Side-chain replacements in an antibody against a Burkholderia DUF5753 protein

How can a binder cover exposed hydrophobic side chains while satisfying the charged and polar groups between them? This site on a DUF5753 domain-containing protein from Burkholderia posed that problem, mixing phenylalanine, proline and methionine with carboxylates and hydroxyls across helices, strands and loops.

Target sequence: MNSSRQEGARVMRNQLIERSANLISGNNSDALGVALREFFPGLKHAFVINWIPDQSEDIYWVLVDPTSIAQIEIARGEDAKFYLPKLQMVELASYQNKRHSRDVREKLAMALELIKSLP

Starting antibody Fv: VH: EVQLVESGAEVKKPGSSVKVSCKASGDTSKYYTISWVRQAPGQGLEWMGGILVRFGALNYAQKFQGRVTITADESTSTAYMELSSLRSEDTAVYYCARDDHNIDKYILHYAAMDVWGQGTTVTVSS VL: QSALTQPASVSGSLGQSVTISCTGSSSDFARRLYVSWYQQHPGKAPNLMIYDTDRPSGVSNRFSGSKSGNTASLTISGLQAEDEADYYCSSVTRWWRLVFGGGTKLTVL

Heavy- and light-chain residues carry the prefixes H: and L:, and target residues carry none. Numbering is sequential along each chain, not by an antibody scheme. Every structure and effect on binding came from computational prediction, and none was measured. Each round modified the running best, initially the starting design.

Round 1. H:lysine 30 to tryptophan was paired with L:tryptophan 96 to lysine. The bottom line was far poorer predicted binding. In CDR-H1, H:Lys30 had hydrogen-bonded to Thr67 and formed a salt bridge with Glu91, while L:Trp96 in CDR-L3 had rested against Glu38, Leu84 and Pro85. The variant could not be placed reliably on the target, so its contacts were unknown, and neither replacement could be blamed alone.

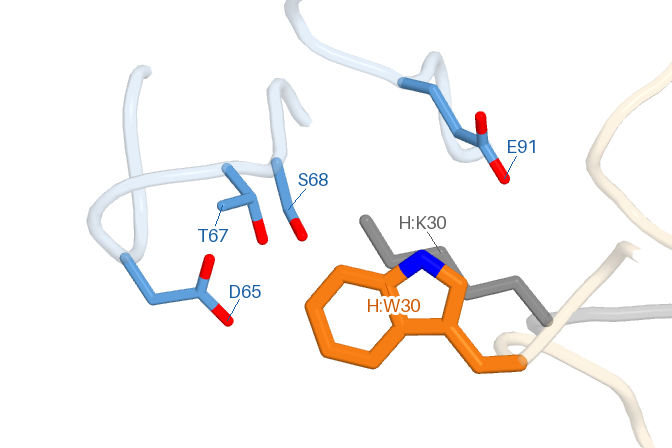
H:lysine 30 to tryptophan is shown near Asp65, Thr67, Ser68 and Glu91, with the old side chain gray, the new one orange and target residues blue. Here and below, any dashes link polar atoms that lie close in one sampled model; the description keeps to bonds found in a majority of the models.

Round 2. In silico, H:tyrosine 106 to glutamate lowered affinity for the target. This CDR-H3 tyrosine had hydrogen-bonded to Glu73 and lain against Lys86 and Leu87, whereas glutamate found no lasting partner. A short acidic side chain probably could not supply the ring's packing or its hydrogen-bond donor.

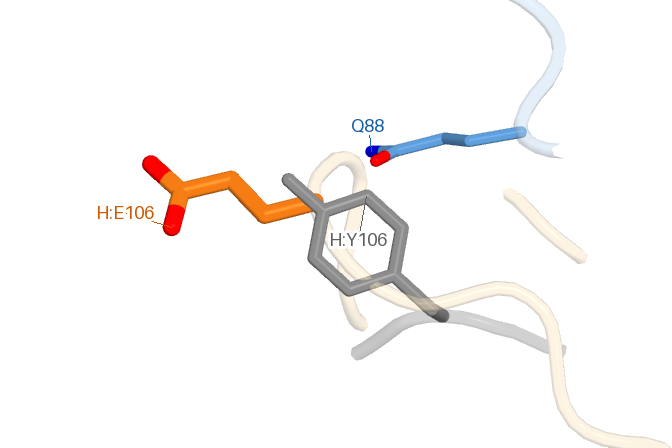
H:tyrosine 106 to glutamate is shown near Gln88, with the old binder laid onto the new pose.

Round 3. When H:phenylalanine 55 to leucine went into the binder, predicted affinity fell sharply. The CDR-H2 ring had sat among Phe40, Val64, Asp65 and Met89, and the leucine variant had no dependable binding geometry. Leucine is also hydrophobic, so this patch may have needed the ring's broad, flat shape.

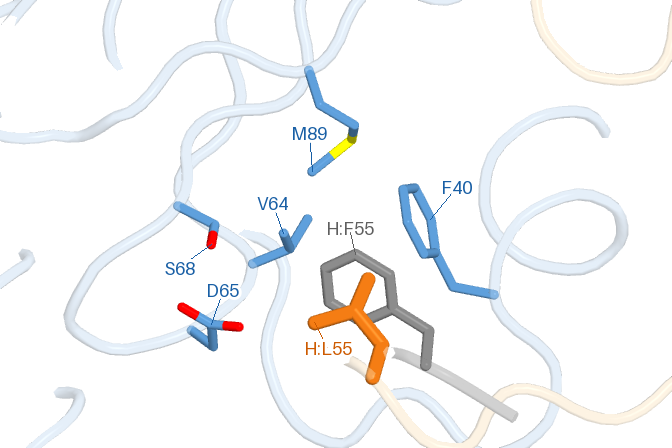
H:phenylalanine 55 to leucine is shown among Phe40, Val64, Asp65, Ser68 and Met89.

Round 4. Judged against the running best, H:leucine 58 to alanine with H:histidine 101 to leucine conferred much better predicted binding. Position H:58 in CDR-H2 only grazed Pro41 before and after. In CDR-H3, H:His101 had lacked a stable contact, and leucine just reached Met89. Elsewhere, H:Leu52 and H:Ala57 gained packing against Phe40, and H:Leu108 took over from H:His109 against Leu84. The loops may have settled more snugly onto hydrophobic surface, though neither replacement was isolated. Both were carried forward.

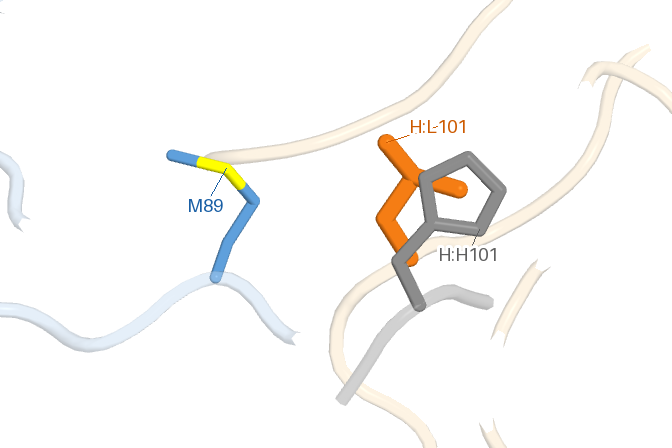
H:histidine 101 to leucine is shown beside Met89.

Round 5. Against the target, the H:alanine 57 to leucine variant was predicted to perform far worse than the running best. This CDR-H2 alanine had fitted against Phe40 and Pro41. Leucine kept both and reached Gly42, so lost contacts did not explain the result. The larger side chain may have crowded the target loop.

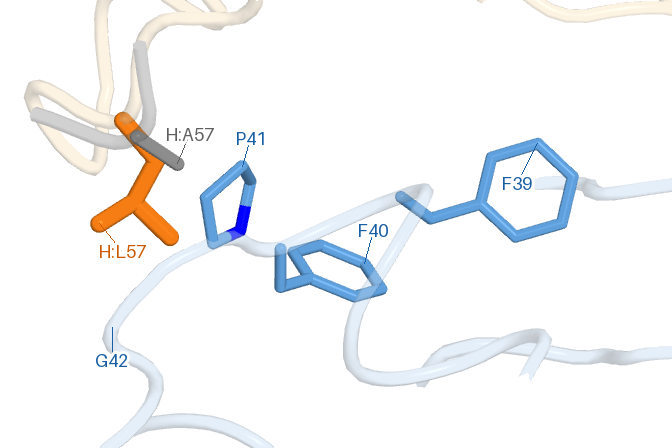
H:alanine 57 to leucine is shown with Phe39, Phe40, Pro41 and Gly42.

Round 6. A note on H:lysine 30 to aspartate with L:arginine 31 to methionine: the pair weakened predicted affinity. H:Lys30 had hydrogen-bonded to Thr67 and leaned on Glu91, whereas aspartate put a negative charge beside that glutamate. In CDR-L1, L:Met31 preserved the arginine's packing against Phe82. Repulsion was therefore the likelier cause, although the pairing left this unproven.

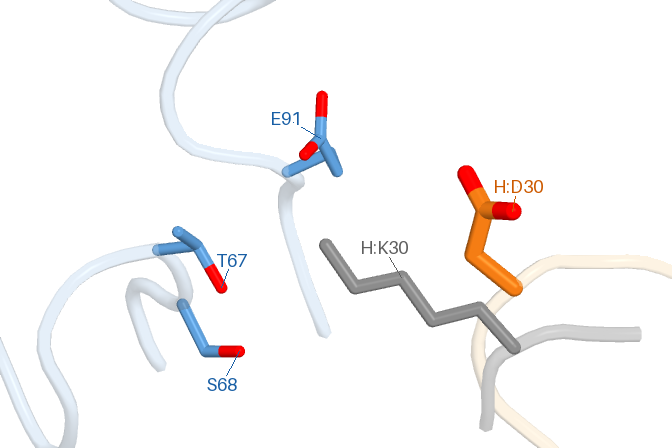
H:lysine 30 to aspartate is shown near Thr67, Ser68 and Glu91.

Round 7. The bottom line on L:tryptophan 95 to lysine was improved predicted binding. Both side chains merely brushed Glu38 from CDR-L3, and H:Leu108 lost its packing against Leu84, so the contacts offered little explanation. A positive charge near Glu38 may have helped at a distance. The lysine joined the running best.

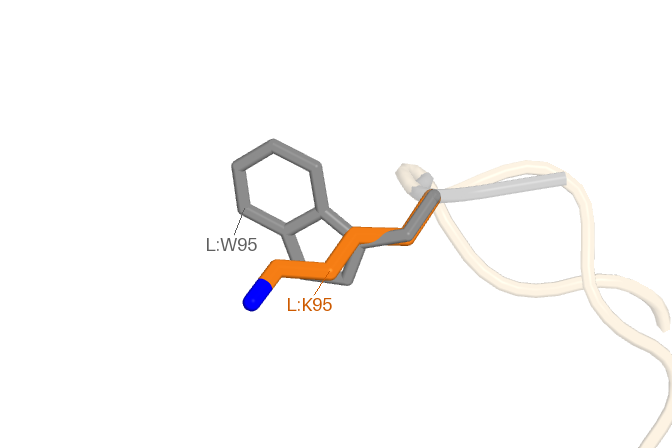
L:tryptophan 95 to lysine is shown with no target residue close enough to be drawn.

Round 8. In silico, L:arginine 31 to serine with L:arginine 97 to glutamine left affinity about the same. L:Arg31 had packed against Phe82, whereas serine only skimmed Phe82 and Tyr83. In CDR-L3, glutamine gave up the salt bridge from L:Arg97 to Glu38, while L:Arg94 gained a hydrogen bond to the Lys81 backbone. Either the lost contacts mattered little or the changes offset one another. Neither replacement was kept.

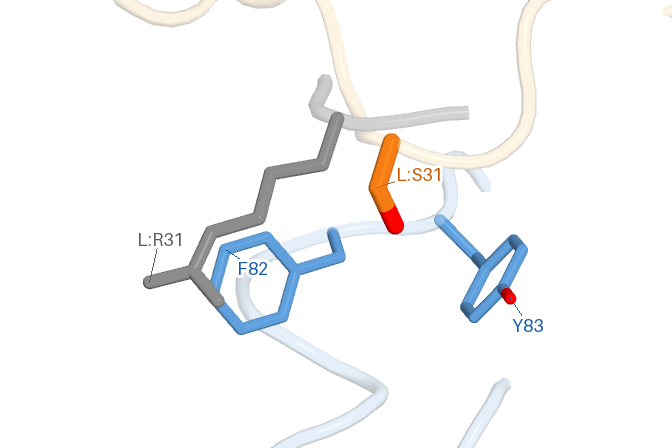
L:arginine 31 to serine is shown beside Phe82 and Tyr83.

Round 9. When H:tyrosine 106 to proline was introduced, computed affinity fell. Tyrosine had lain against Lys86, which proline hardly reached. H:Tyr31 gained a hydrogen bond to the Thr67 backbone, and H:Leu101 gained packing and a backbone hydrogen bond with Met89, but H:Lys30 lost its salt bridge to Glu91. As with glutamate, removing the ring may have cost packing or altered the loop's shape.

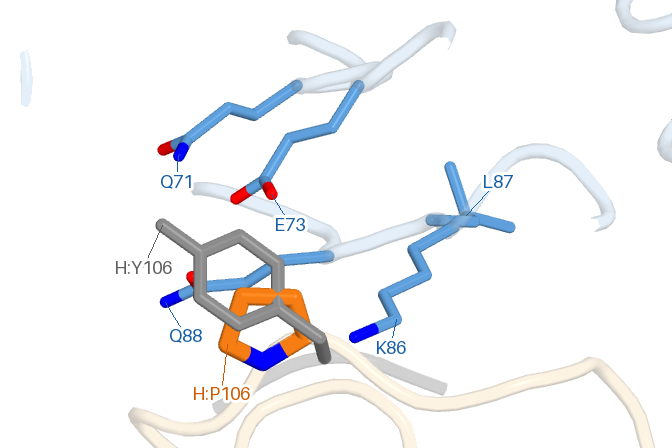
H:tyrosine 106 to proline is shown with Gln71, Glu73, Lys86, Leu87 and Gln88.

Round 10. Judged against the running best, H:alanine 57 to leucine with H:lysine 105 to glutamine conferred greatly diminished predicted binding. H:Leu57 again added Gly42 to its contacts, and H:Gln105 in CDR-H3 met Gln88, where lysine had had no consistent partner. However, H:Lys30 lost its salt bridge to Glu91, and H:Asn59 its hydrogen bond to the Glu38 backbone. Round 5 made leucine the likely cause, leaving the glutamine's own effect unknown.

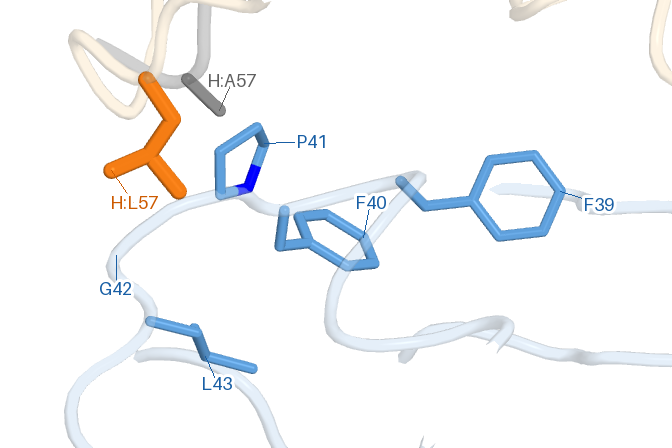
H:alanine 57 to leucine is shown along the target segment from Phe39 to Leu43.

Round 11. Against the target, the modelled H:tyrosine 31 to isoleucine variant performed far worse than the running best. The CDR-H1 tyrosine had hydrogen-bonded to Ser68 and covered Ser68, Met89 and Glu91, but isoleucine retained only Met89. H:Lys30 also let go of Thr67, H:Phe55 of Met89 and H:Ala57 of Phe40, and new contacts with Gln88, Leu84 and Phe82 did not compensate. The ring and its hydroxyl probably helped seat the neighbouring residues.

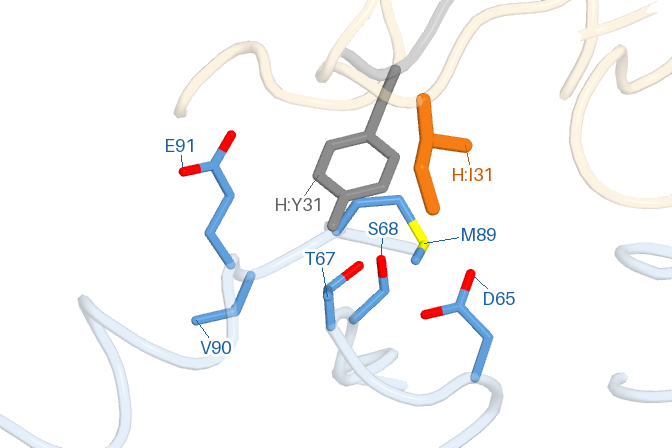
H:tyrosine 31 to isoleucine is shown near Thr67, Ser68, Met89 and Glu91.

Round 12. A note on L:tryptophan 96 to valine: it improved predicted affinity. Tryptophan had spread over Ala35, Glu38, Phe39 and Pro85, whereas valine touched only Glu38 and Phe39. H:His109 gained a hydrogen bond to the Phe39 backbone, H:Leu108 returned to Leu84 as L:Val92 left it, and L:Ala30 moved from Phe82 to Tyr83. A compact hydrophobic residue may have given CDR-H3 room to settle. The valine was carried forward.

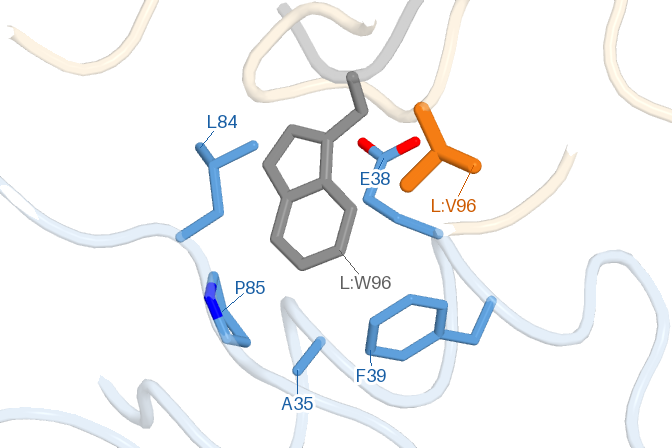
L:tryptophan 96 to valine is shown with Ala35, Glu38, Phe39, Leu84 and Pro85.

Round 13. For H:alanine 57 to isoleucine, the bottom line was much poorer predicted binding. Isoleucine met Phe40 and Pro41 just as alanine had, and H:Phe55 added a contact with Ser68. These contacts did not account for the drop, but a branched side chain may again have fitted badly in a tight space.

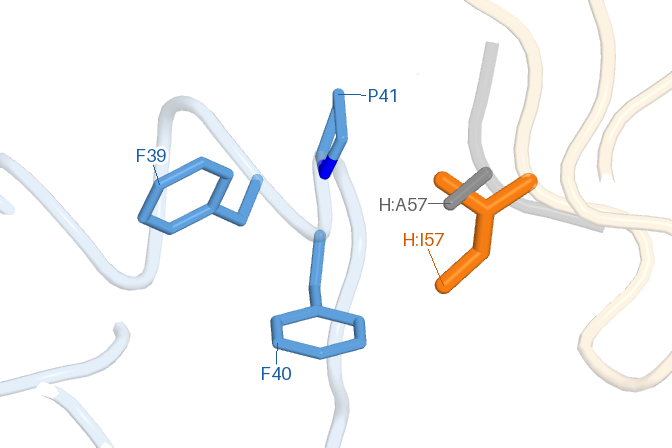
H:alanine 57 to isoleucine is shown beside Phe39, Phe40 and Pro41.

Round 14. In silico, H:alanine 57 to tryptophan lowered affinity. The indole extended beyond Phe40 and Pro41 to Gly42 and Leu43. H:Phe55 exchanged Phe40 for Ser68, and hydrogen bonds were lost from H:Arg54 to Ser68 and from L:Arg94 to the Ala80 backbone. The added bulk probably disturbed the fit, yet tryptophan cost less than leucine or isoleucine had, so volume alone did not set the penalty.

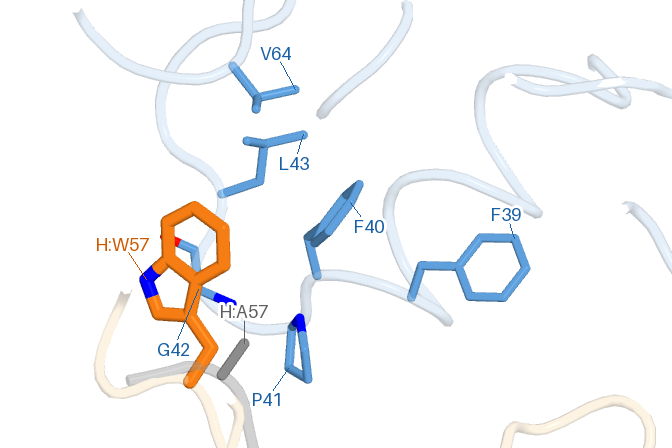
H:alanine 57 to tryptophan is shown with Phe39 through Leu43, and Val64.

Round 15. When H:phenylalanine 55 to isoleucine and H:asparagine 59 to aspartate went in together, predicted affinity fell steeply. H:Phe55 had occupied the patch of Phe40, Val64, Asp65 and Met89, while H:Asn59, also in CDR-H2, had touched Pro41 and hydrogen-bonded to the Glu38 backbone. The variant's placement was too uncertain to assign contacts. Losing the ring echoed round 3, and an acid near Glu38 may also have hurt, but the effects could not be separated.

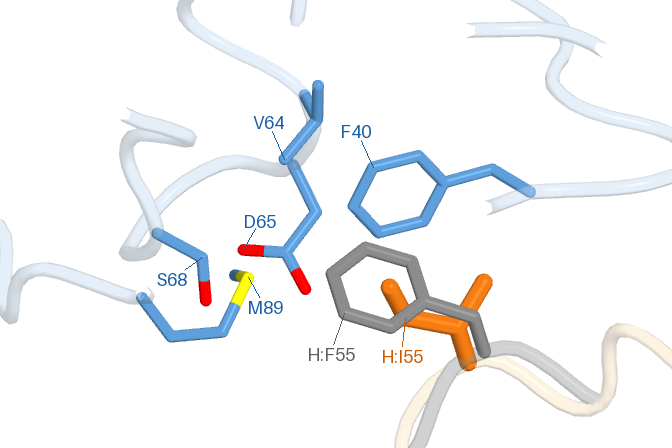
H:phenylalanine 55 to isoleucine is shown near Phe40, Val64, Asp65 and Met89, with the variant laid onto the earlier design's pose.

Round 16. Judged against the running best, H:tyrosine 31 to isoleucine with L:arginine 94 to tyrosine conferred far weaker predicted binding. H:Ile31 again kept Met89 but lost Ser68, and H:Lys30 lost its hydrogen bonding to Thr67 and its packing against Glu91. In CDR-L3, L:Tyr94 stayed on Leu84 without the arginine's hydrogen bonds to the Ala80 and Lys81 backbone. Round 11 suggested that isoleucine alone could explain the fall.

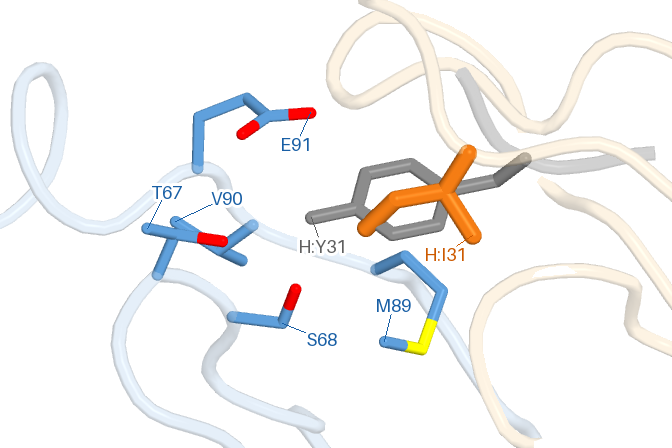
H:tyrosine 31 to isoleucine is shown with Thr67, Ser68, Met89, Val90 and Glu91.

The overall best was the round 12 design, carrying H:Ala58, H:Leu101, L:Lys95 and L:Val96. It was predicted to bind far better than the start, with a confidently modelled interface.

Its sequence: VH: EVQLVESGAEVKKPGSSVKVSCKASGDTSKYYTISWVRQAPGQGLEWMGGILVRFGAANYAQKFQGRVTITADESTSTAYMELSSLRSEDTAVYYCARDDLNIDKYILHYAAMDVWGQGTTVTVSS VL: QSALTQPASVSGSLGQSVTISCTGSSSDFARRLYVSWYQQHPGKAPNLMIYDTDRPSGVSNRFSGSKSGNTASLTISGLQAEDEADYYCSSVTRKVRLVFGGGTKLTVL

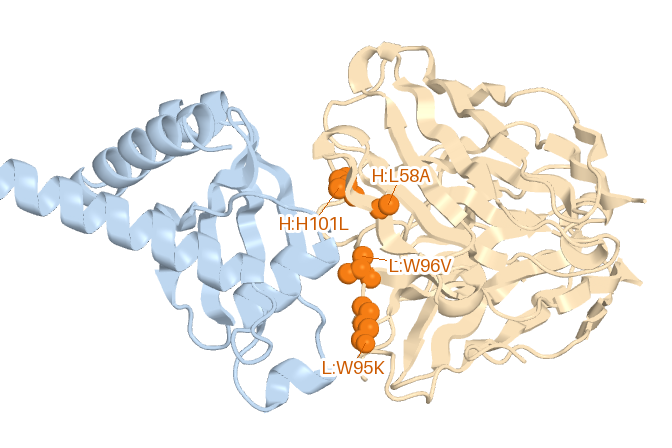
The whole final complex is shown with the target pale blue, the binder pale orange and the side chains that differ from the start as orange spheres.

For this target, the predictions favored aromatic anchors in the heavy chain: phenylalanine at H:55 against Phe40, Val64 and Met89, and tyrosine at H:31 bonding to Ser68. They also preferred tyrosine at H:106 and a small alanine at H:57, beside Phe40 and Pro41. Around these, the best model paired H:Lys30 with Glu91 and H:Arg54 with Asp65, while H:Asn59, H:His109, L:Arg94 and CDR-L1 bonded to target backbone, although none of these was tested alone.

The predicted gains came from lysine at L:95 and valine at L:96, near Glu38, and from alanine at H:58 together with leucine at H:101. The predictions argued against aliphatic substitutes for the aromatic anchors, larger residues at H:57, glutamate or proline at H:106 and, less certainly, an acid facing Glu91.